The starting design is an 88-residue helical minibinder, modelled against a DUF4158 domain-containing protein.

Target sequence: MRRTPTISPLKPDQRSFLRRLNQVDGEYLMATGLRDKLAACALVQIGYARRHPVFPHHFVIAAAGEYYLDRIMRAD

Starting binder sequence: MSFNEKIQIKDSKLMLKHMEKAEGKSPEGVREILSRLAKKINRRFDREIEKREAAGASEEEIRLLRVRRRGLLAMVRDVKEDFLKEAD

The binder meets the target with its first and third helices. From helix 1, Ser12, Lys13, Leu16 and Met19 lie along a helical stretch of the target between Lys37 and Gln45, while Gln8 and Ser12 hydrogen-bond to the target's Arg51. From helix 3, Met75, Asp78, Val79, Asp82 and Phe83 cover the target's Leu34, Lys37, Cys41 and His57.

All structures and effects described here are computed predictions for the interface, not measurements. Each design alters the baseline, the best binder so far, and is compared with it. Changes always refer to binder residues.

## Design 1: Met75Ser

With Met75Ser in helix 3, computed binding goes down sharply. Methionine rests against the target's Lys37, Cys41 and His57, whereas the serine variant cannot be placed reliably. A short, polar side chain probably leaves this space unfilled.

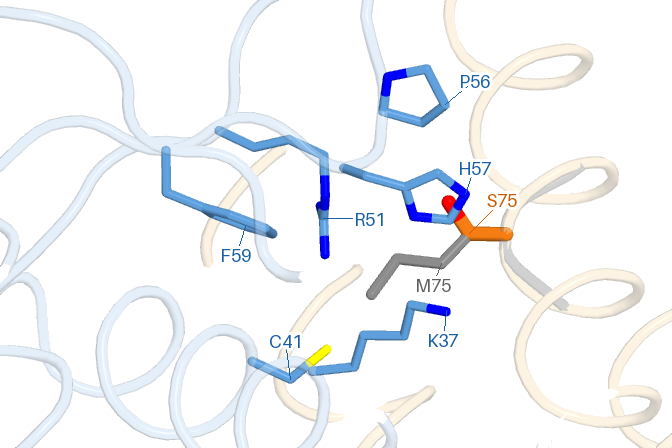
Met75Ser laid onto the baseline pose, with the old side chain gray, the new one orange and target residues, including Lys37, Cys41 and His57, blue. Only one of the repeated predictions is pictured each time, with dashes for its possible hydrogen bonds; only those that persist from model to model count as bonds in the text.

## Design 2: Gln8Arg

Gln8Arg in helix 1 is predicted to destabilize the complex severely. Glutamine lies against the target's Arg51 and hydrogen-bonds to its backbone. Arginine yields no dependable binding mode, perhaps because it brings positive charge toward the target's Arg50 and Arg51.

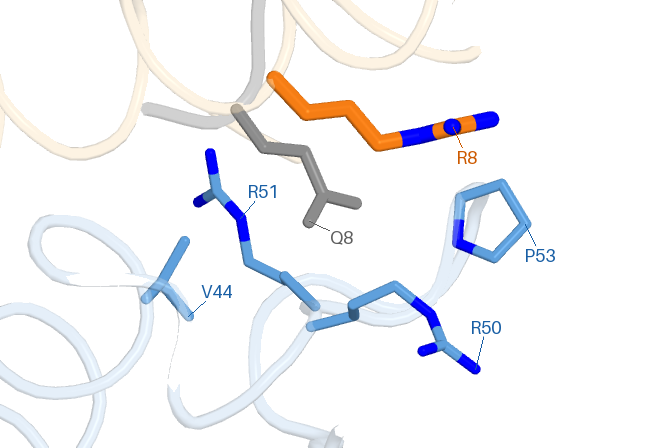
Gln8Arg beside the target's Arg50 and Arg51.

## Design 3: Ile9Gly and Leu16Pro

Together, Ile9Gly and Leu16Pro give a large predicted loss. Ile9 grazes the target's Val44 and Gln45, and Leu16 sits against Ala42; after the changes, the binder's position is uncertain. Flexible glycine and proline, which lacks a backbone NH, both tend to disrupt helices, so either could undermine helix 1.

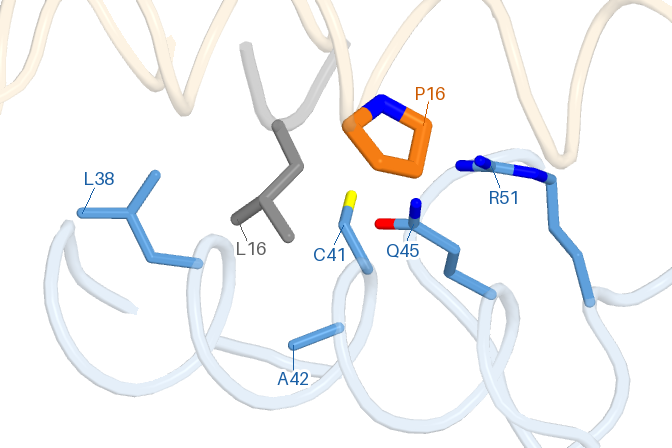
Leu16Pro near the target's Cys41, Ala42 and Gln45.

## Design 4: Gln8Glu and Glu23Pro

Pairing Gln8Glu with the loop change Glu23Pro is expected to hurt. Residue 8 trades its hydrogen bond and packing with the target's Arg51 for contact with Val44, and residue 23 loses a faint contact with Leu38. The binder's Ser12 and Met19 also lose contacts. A new salt bridge from its Glu5 to the target's Arg50, and contact between its Leu16 and Gln45, apparently do not compensate.

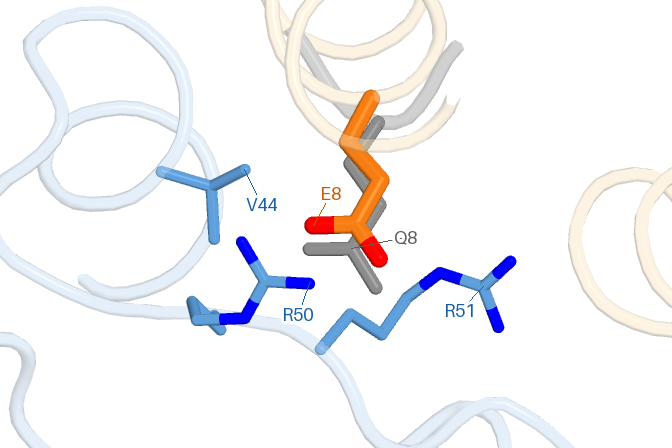
Gln8Glu with the target's Val44, Arg50 and Arg51.

## Design 5: Lys13Met

The predicted effect of Lys13Met in helix 1 is negative. Both side chains lie against the target's Gln45, so the contacts offer no explanation. Lysine's charged tip may suit this polar neighbor better.

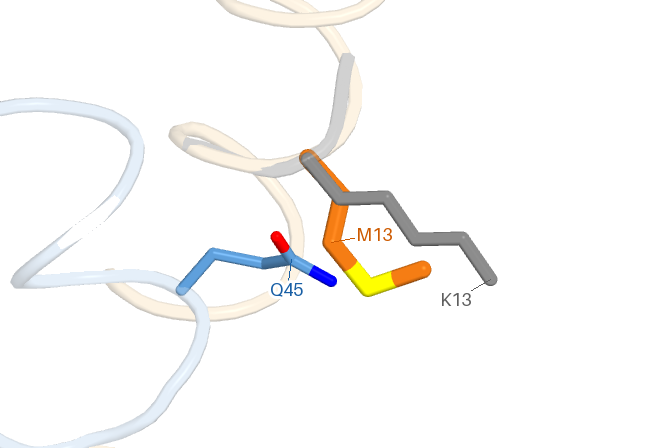
Lys13Met next to the target's Gln45.

## Design 6: Ala74Val

Ala74Val in helix 3 brings a predicted gain and joins the baseline. Valine, like alanine, only brushes the target's His57, but the binder's Ile9 now settles against Gln45. The added bulk may subtly reseat the binder.

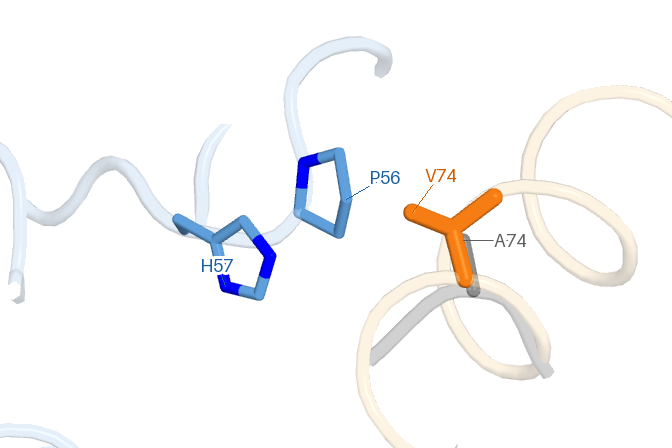
Ala74Val near the target's Pro56 and His57.

## Design 7: Asp78Asn

Asp78Asn in helix 3 is expected to hurt badly. Aspartate touches and hydrogen-bonds to the target's His57, while the asparagine variant finds no convincing placement. The two side chains are nearly the same size, which suggests that the charged carboxylate matters.

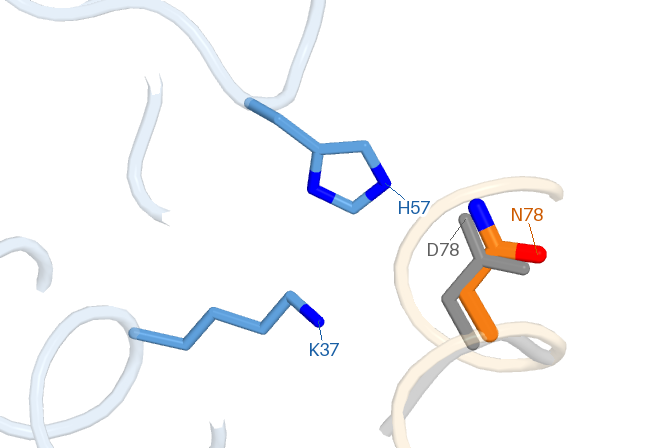
Asp78Asn laid onto the baseline pose, with the target's Lys37 and His57.

## Design 8: Ile9Leu

Computed binding falls steeply with Ile9Leu in helix 1. Both isomers contact the target's Gln45, leaving the size of the loss unexplained. Isoleucine branches closer to the backbone, and that shape may fit better here.

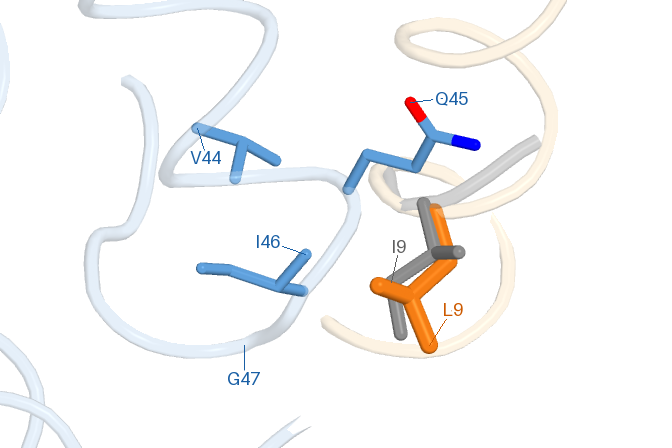
Ile9Leu beside the target's Val44 and Gln45.

## Design 9: Glu5Arg and Glu86Asp

Glu5Arg in helix 1, combined with Glu86Asp in helix 3, is predicted to destabilize the complex. The glutamates lightly touch the target's Arg50 and Leu34, respectively, and neither replacement keeps a consistent contact. Repulsion between the arginines and the shorter reach of aspartate are both plausible causes.

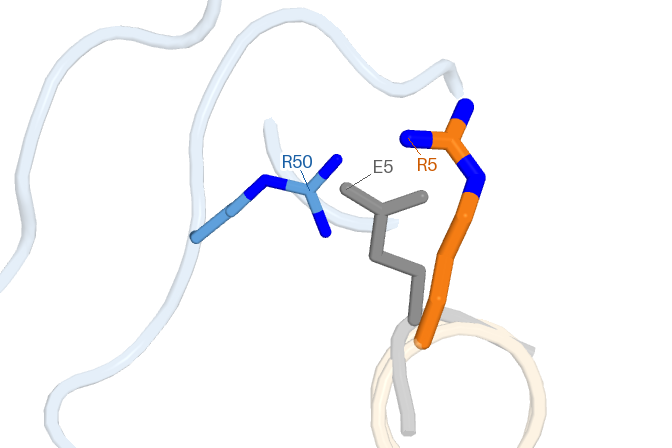
Glu5Arg with the target's Arg50.

## Design 10: Glu86Leu

Glu86Leu produces a predicted loss. Leucine might seem a natural partner for the target's Leu34, but it only skims that residue, as glutamate does. The binder appears to give up a charge without gaining useful packing.

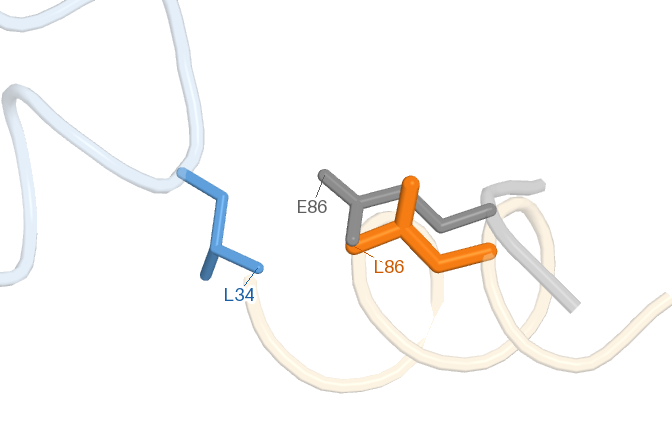
Glu86Leu near the target's Leu34.

## Design 11: Met19Gly and Glu86Met

With Met19Gly and Glu86Met, computed binding goes down. Met86 does reach the target's Leu34, and the binder's Met15, Met75 and Val79 gain contacts with Cys41, Phe59 and Lys37, respectively. Glycine, however, gives up the hold of Met19 on the target's Lys37 and Leu38 and may loosen helix 1. That could outweigh the additions, although the two changes are not separated.

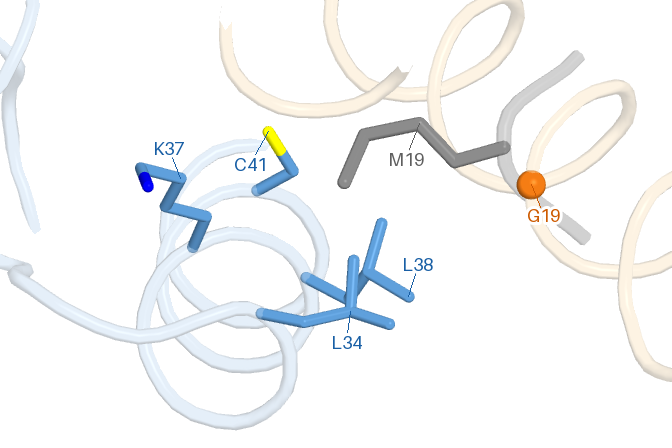
Met19Gly near the target's Lys37 and Leu38.

## Design 12: Asp82Arg

Asp82Arg in helix 3 has a strongly negative predicted effect. Aspartate rests against the target's Leu34 and forms a salt bridge with Lys37. With arginine, the model settles on no trustworthy arrangement, plausibly because attraction to the lysine becomes repulsion.

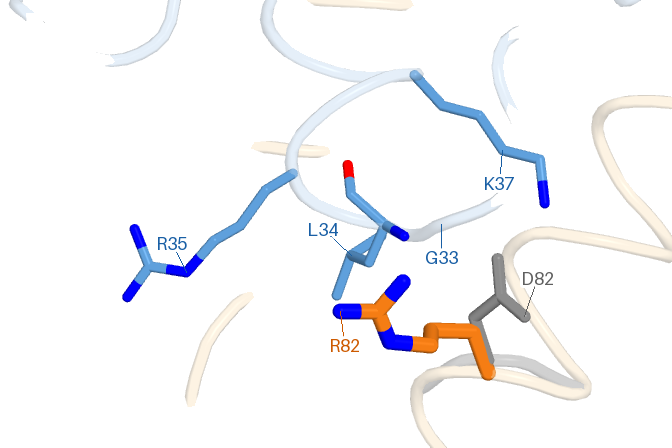
Asp82Arg laid onto the baseline pose, with the target's Leu34 and Lys37.

## Design 13: Ser12Ala and Val79Ala

Ser12Ala and Val79Ala together are predicted to stabilize the complex, and both are carried forward. Residue 12 stays against the target's Val44 and Gln45 but loses its Cys41 contact and its hydrogen bond to Arg51. Residue 79 withdraws from marginal contacts with Leu34 and Lys37. Meanwhile, the binder's Met75 exchanges contact with Lys37 for Arg51 and Pro56. Alanine's small size and preference for helices may allow a better fit, but neither change can be credited alone.

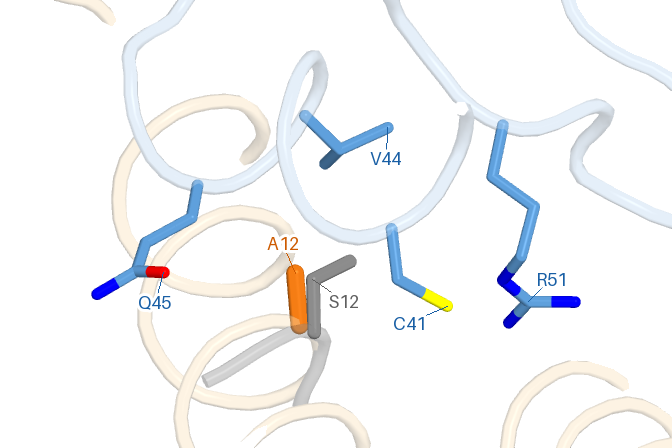
Ser12Ala with the target's Cys41, Val44, Gln45 and Arg51.

## Design 14: Met15Ala

Met15Ala in helix 1 causes a large predicted loss. Methionine makes only slight contact with the target's Cys41, yet the alanine variant cannot be positioned with confidence. So light a contact hardly explains this; the longer side chain may also support the binder's own fold.

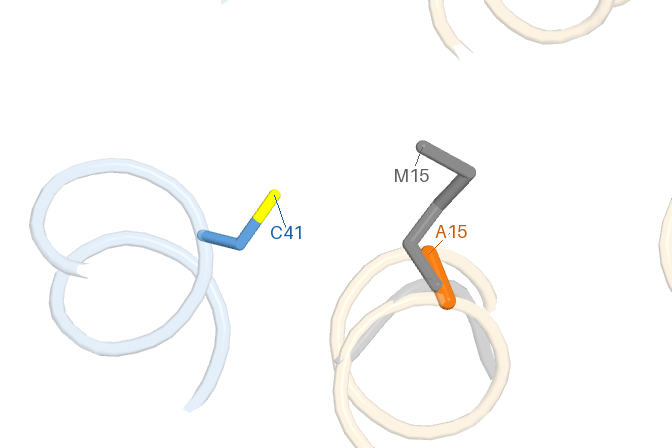
Met15Ala near the target's Cys41.

## Design 15: Met75Phe

Computed binding goes up sharply with Met75Phe, which enters the baseline. Phenylalanine keeps methionine's contacts with the target's Arg51, Pro56 and His57 and also reaches Lys37, Cys41 and Phe59. The binder's Met15 gains firmer contact with Cys41, and its Asp82 meets Gly33. The broad, rigid ring probably fills the space that methionine partly occupies and serine would leave open.

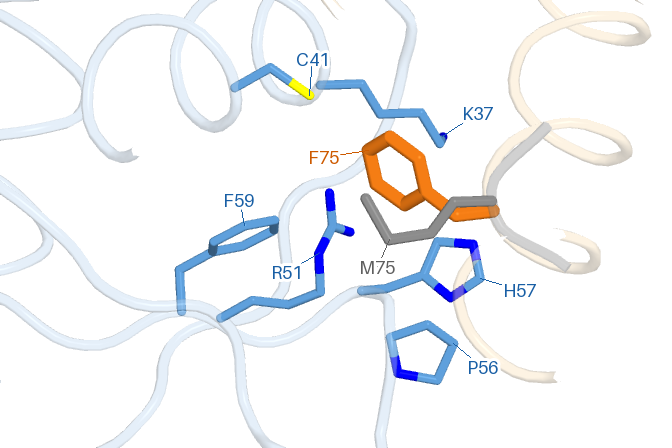
Met75Phe among the target's Lys37, Cys41, Arg51, Pro56, His57 and Phe59.

## Design 16: Met15Leu and Asp82Glu

Met15Leu with Asp82Glu leaves computed binding about the same, and the baseline stands. Leucine preserves contact with the target's Cys41. Glutamate stays against Gly33 and Leu34 but loses the hydrogen bond to the Leu34 backbone and the salt bridge to Lys37, which the binder's Met19 also stops touching. Those bonds therefore seem dispensable in this pairing, which preserves both hydrophobic bulk and negative charge.

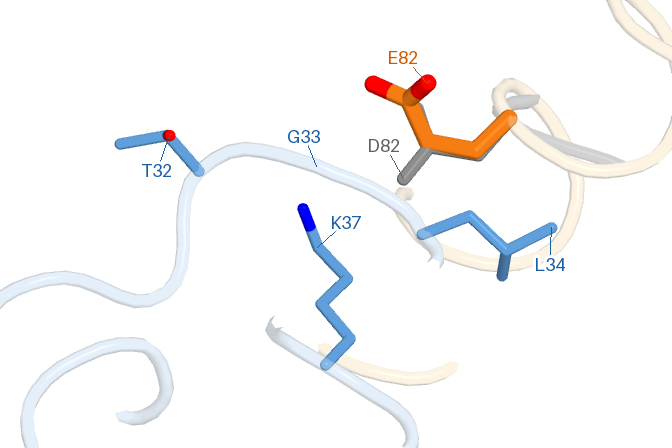
Asp82Glu with the target's Gly33, Leu34 and Lys37.

## Design 17: Glu32Lys

Glu32Lys makes no appreciable predicted difference and is not kept. The position lies in helix 2, where neither side chain stays in touch with the target. Reversing a charge probably matters little away from the interface.

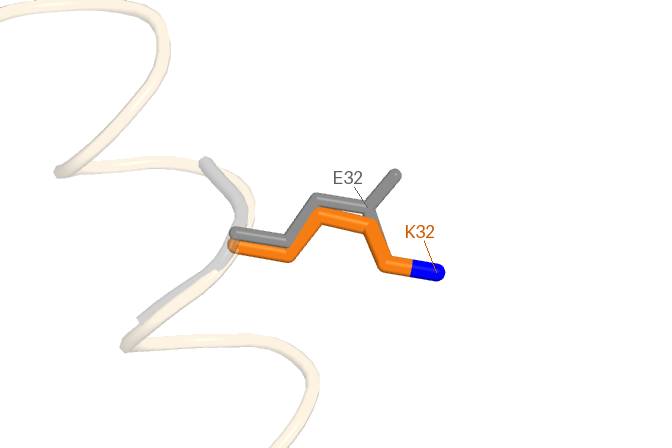
Glu32Lys, with no target residue close enough to draw.

## Design 18: Asp82Ile

Asp82Ile is predicted to destabilize the complex greatly. Aspartate fits against the target's Gly33 and Leu34 and bonds to the Leu34 backbone and to Lys37; isoleucine leaves the binding mode unresolved. Considered alongside arginine and glutamate, this suggests that the site prefers an acidic side chain, even without a direct salt bridge.

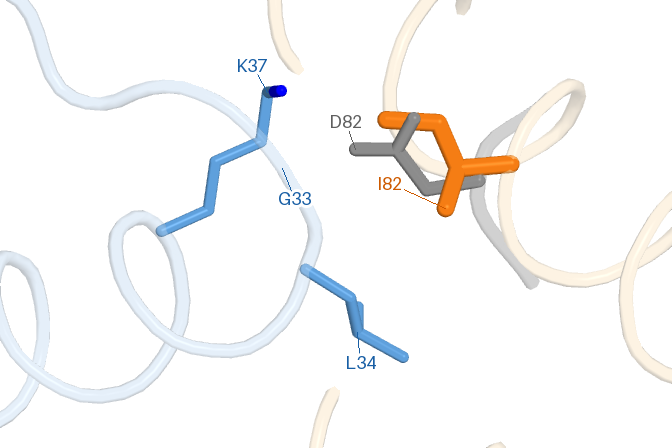
Asp82Ile laid onto the baseline pose, with the target's Gly33, Leu34 and Lys37.

## The resulting binder

Design 15 is the best overall, carrying Ser12Ala, Ala74Val, Met75Phe and Val79Ala. Its interface is modelled with confidence, and its predicted binding is far better than that of the starting design.

Final binder sequence: MSFNEKIQIKDAKLMLKHMEKAEGKSPEGVREILSRLAKKINRRFDREIEKREAAGASEEEIRLLRVRRRGLLVFVRDAKEDFLKEAD

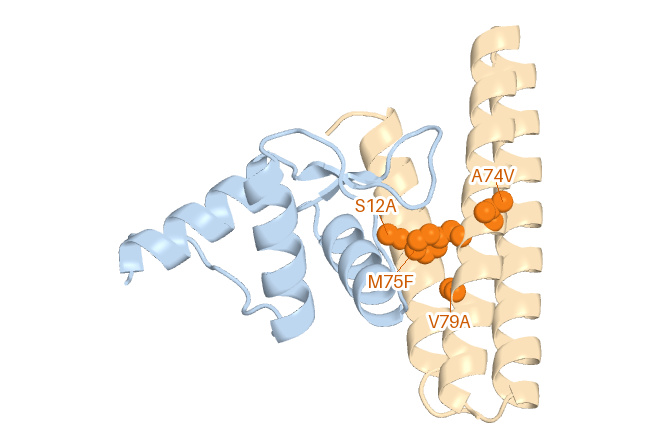
The final complex, with the target pale blue, the binder pale orange and side chains that differ from the start as orange spheres.

## What the target wants

The predictions favor a large hydrophobic side chain at binder position 75, with phenylalanine the best tried, set among the target's Lys37, Cys41, Arg51, Pro56, His57 and Phe59. Further along helix 3, they favor aspartate at 78 for the target's His57 and an acidic residue at 82 beside Leu34 and Lys37. Valine at 74, which meets the target's Pro56 in the final model, is preferred to alanine, and alanines at 12 and 79 are favored as a pair.

On helix 1, the preferred residues are glutamine at 8 for the target's Arg51 backbone, isoleucine at 9 and lysine at 13 against Gln45, and hydrophobic bulk at 15 near Cys41. Leu16 and Met19 extend that face toward the target's Leu38, though neither is tested alone.

The predictions argue against arginine facing the target's basic residues, small side chains at 15 or 75, removal of the negative charge at 78 or 82, and replacement of Glu86 with leucine. Designs that put glycine or proline into helix 1 also fare worse. Even conservative changes, such as isoleucine to leucine at 9, can carry a large predicted cost.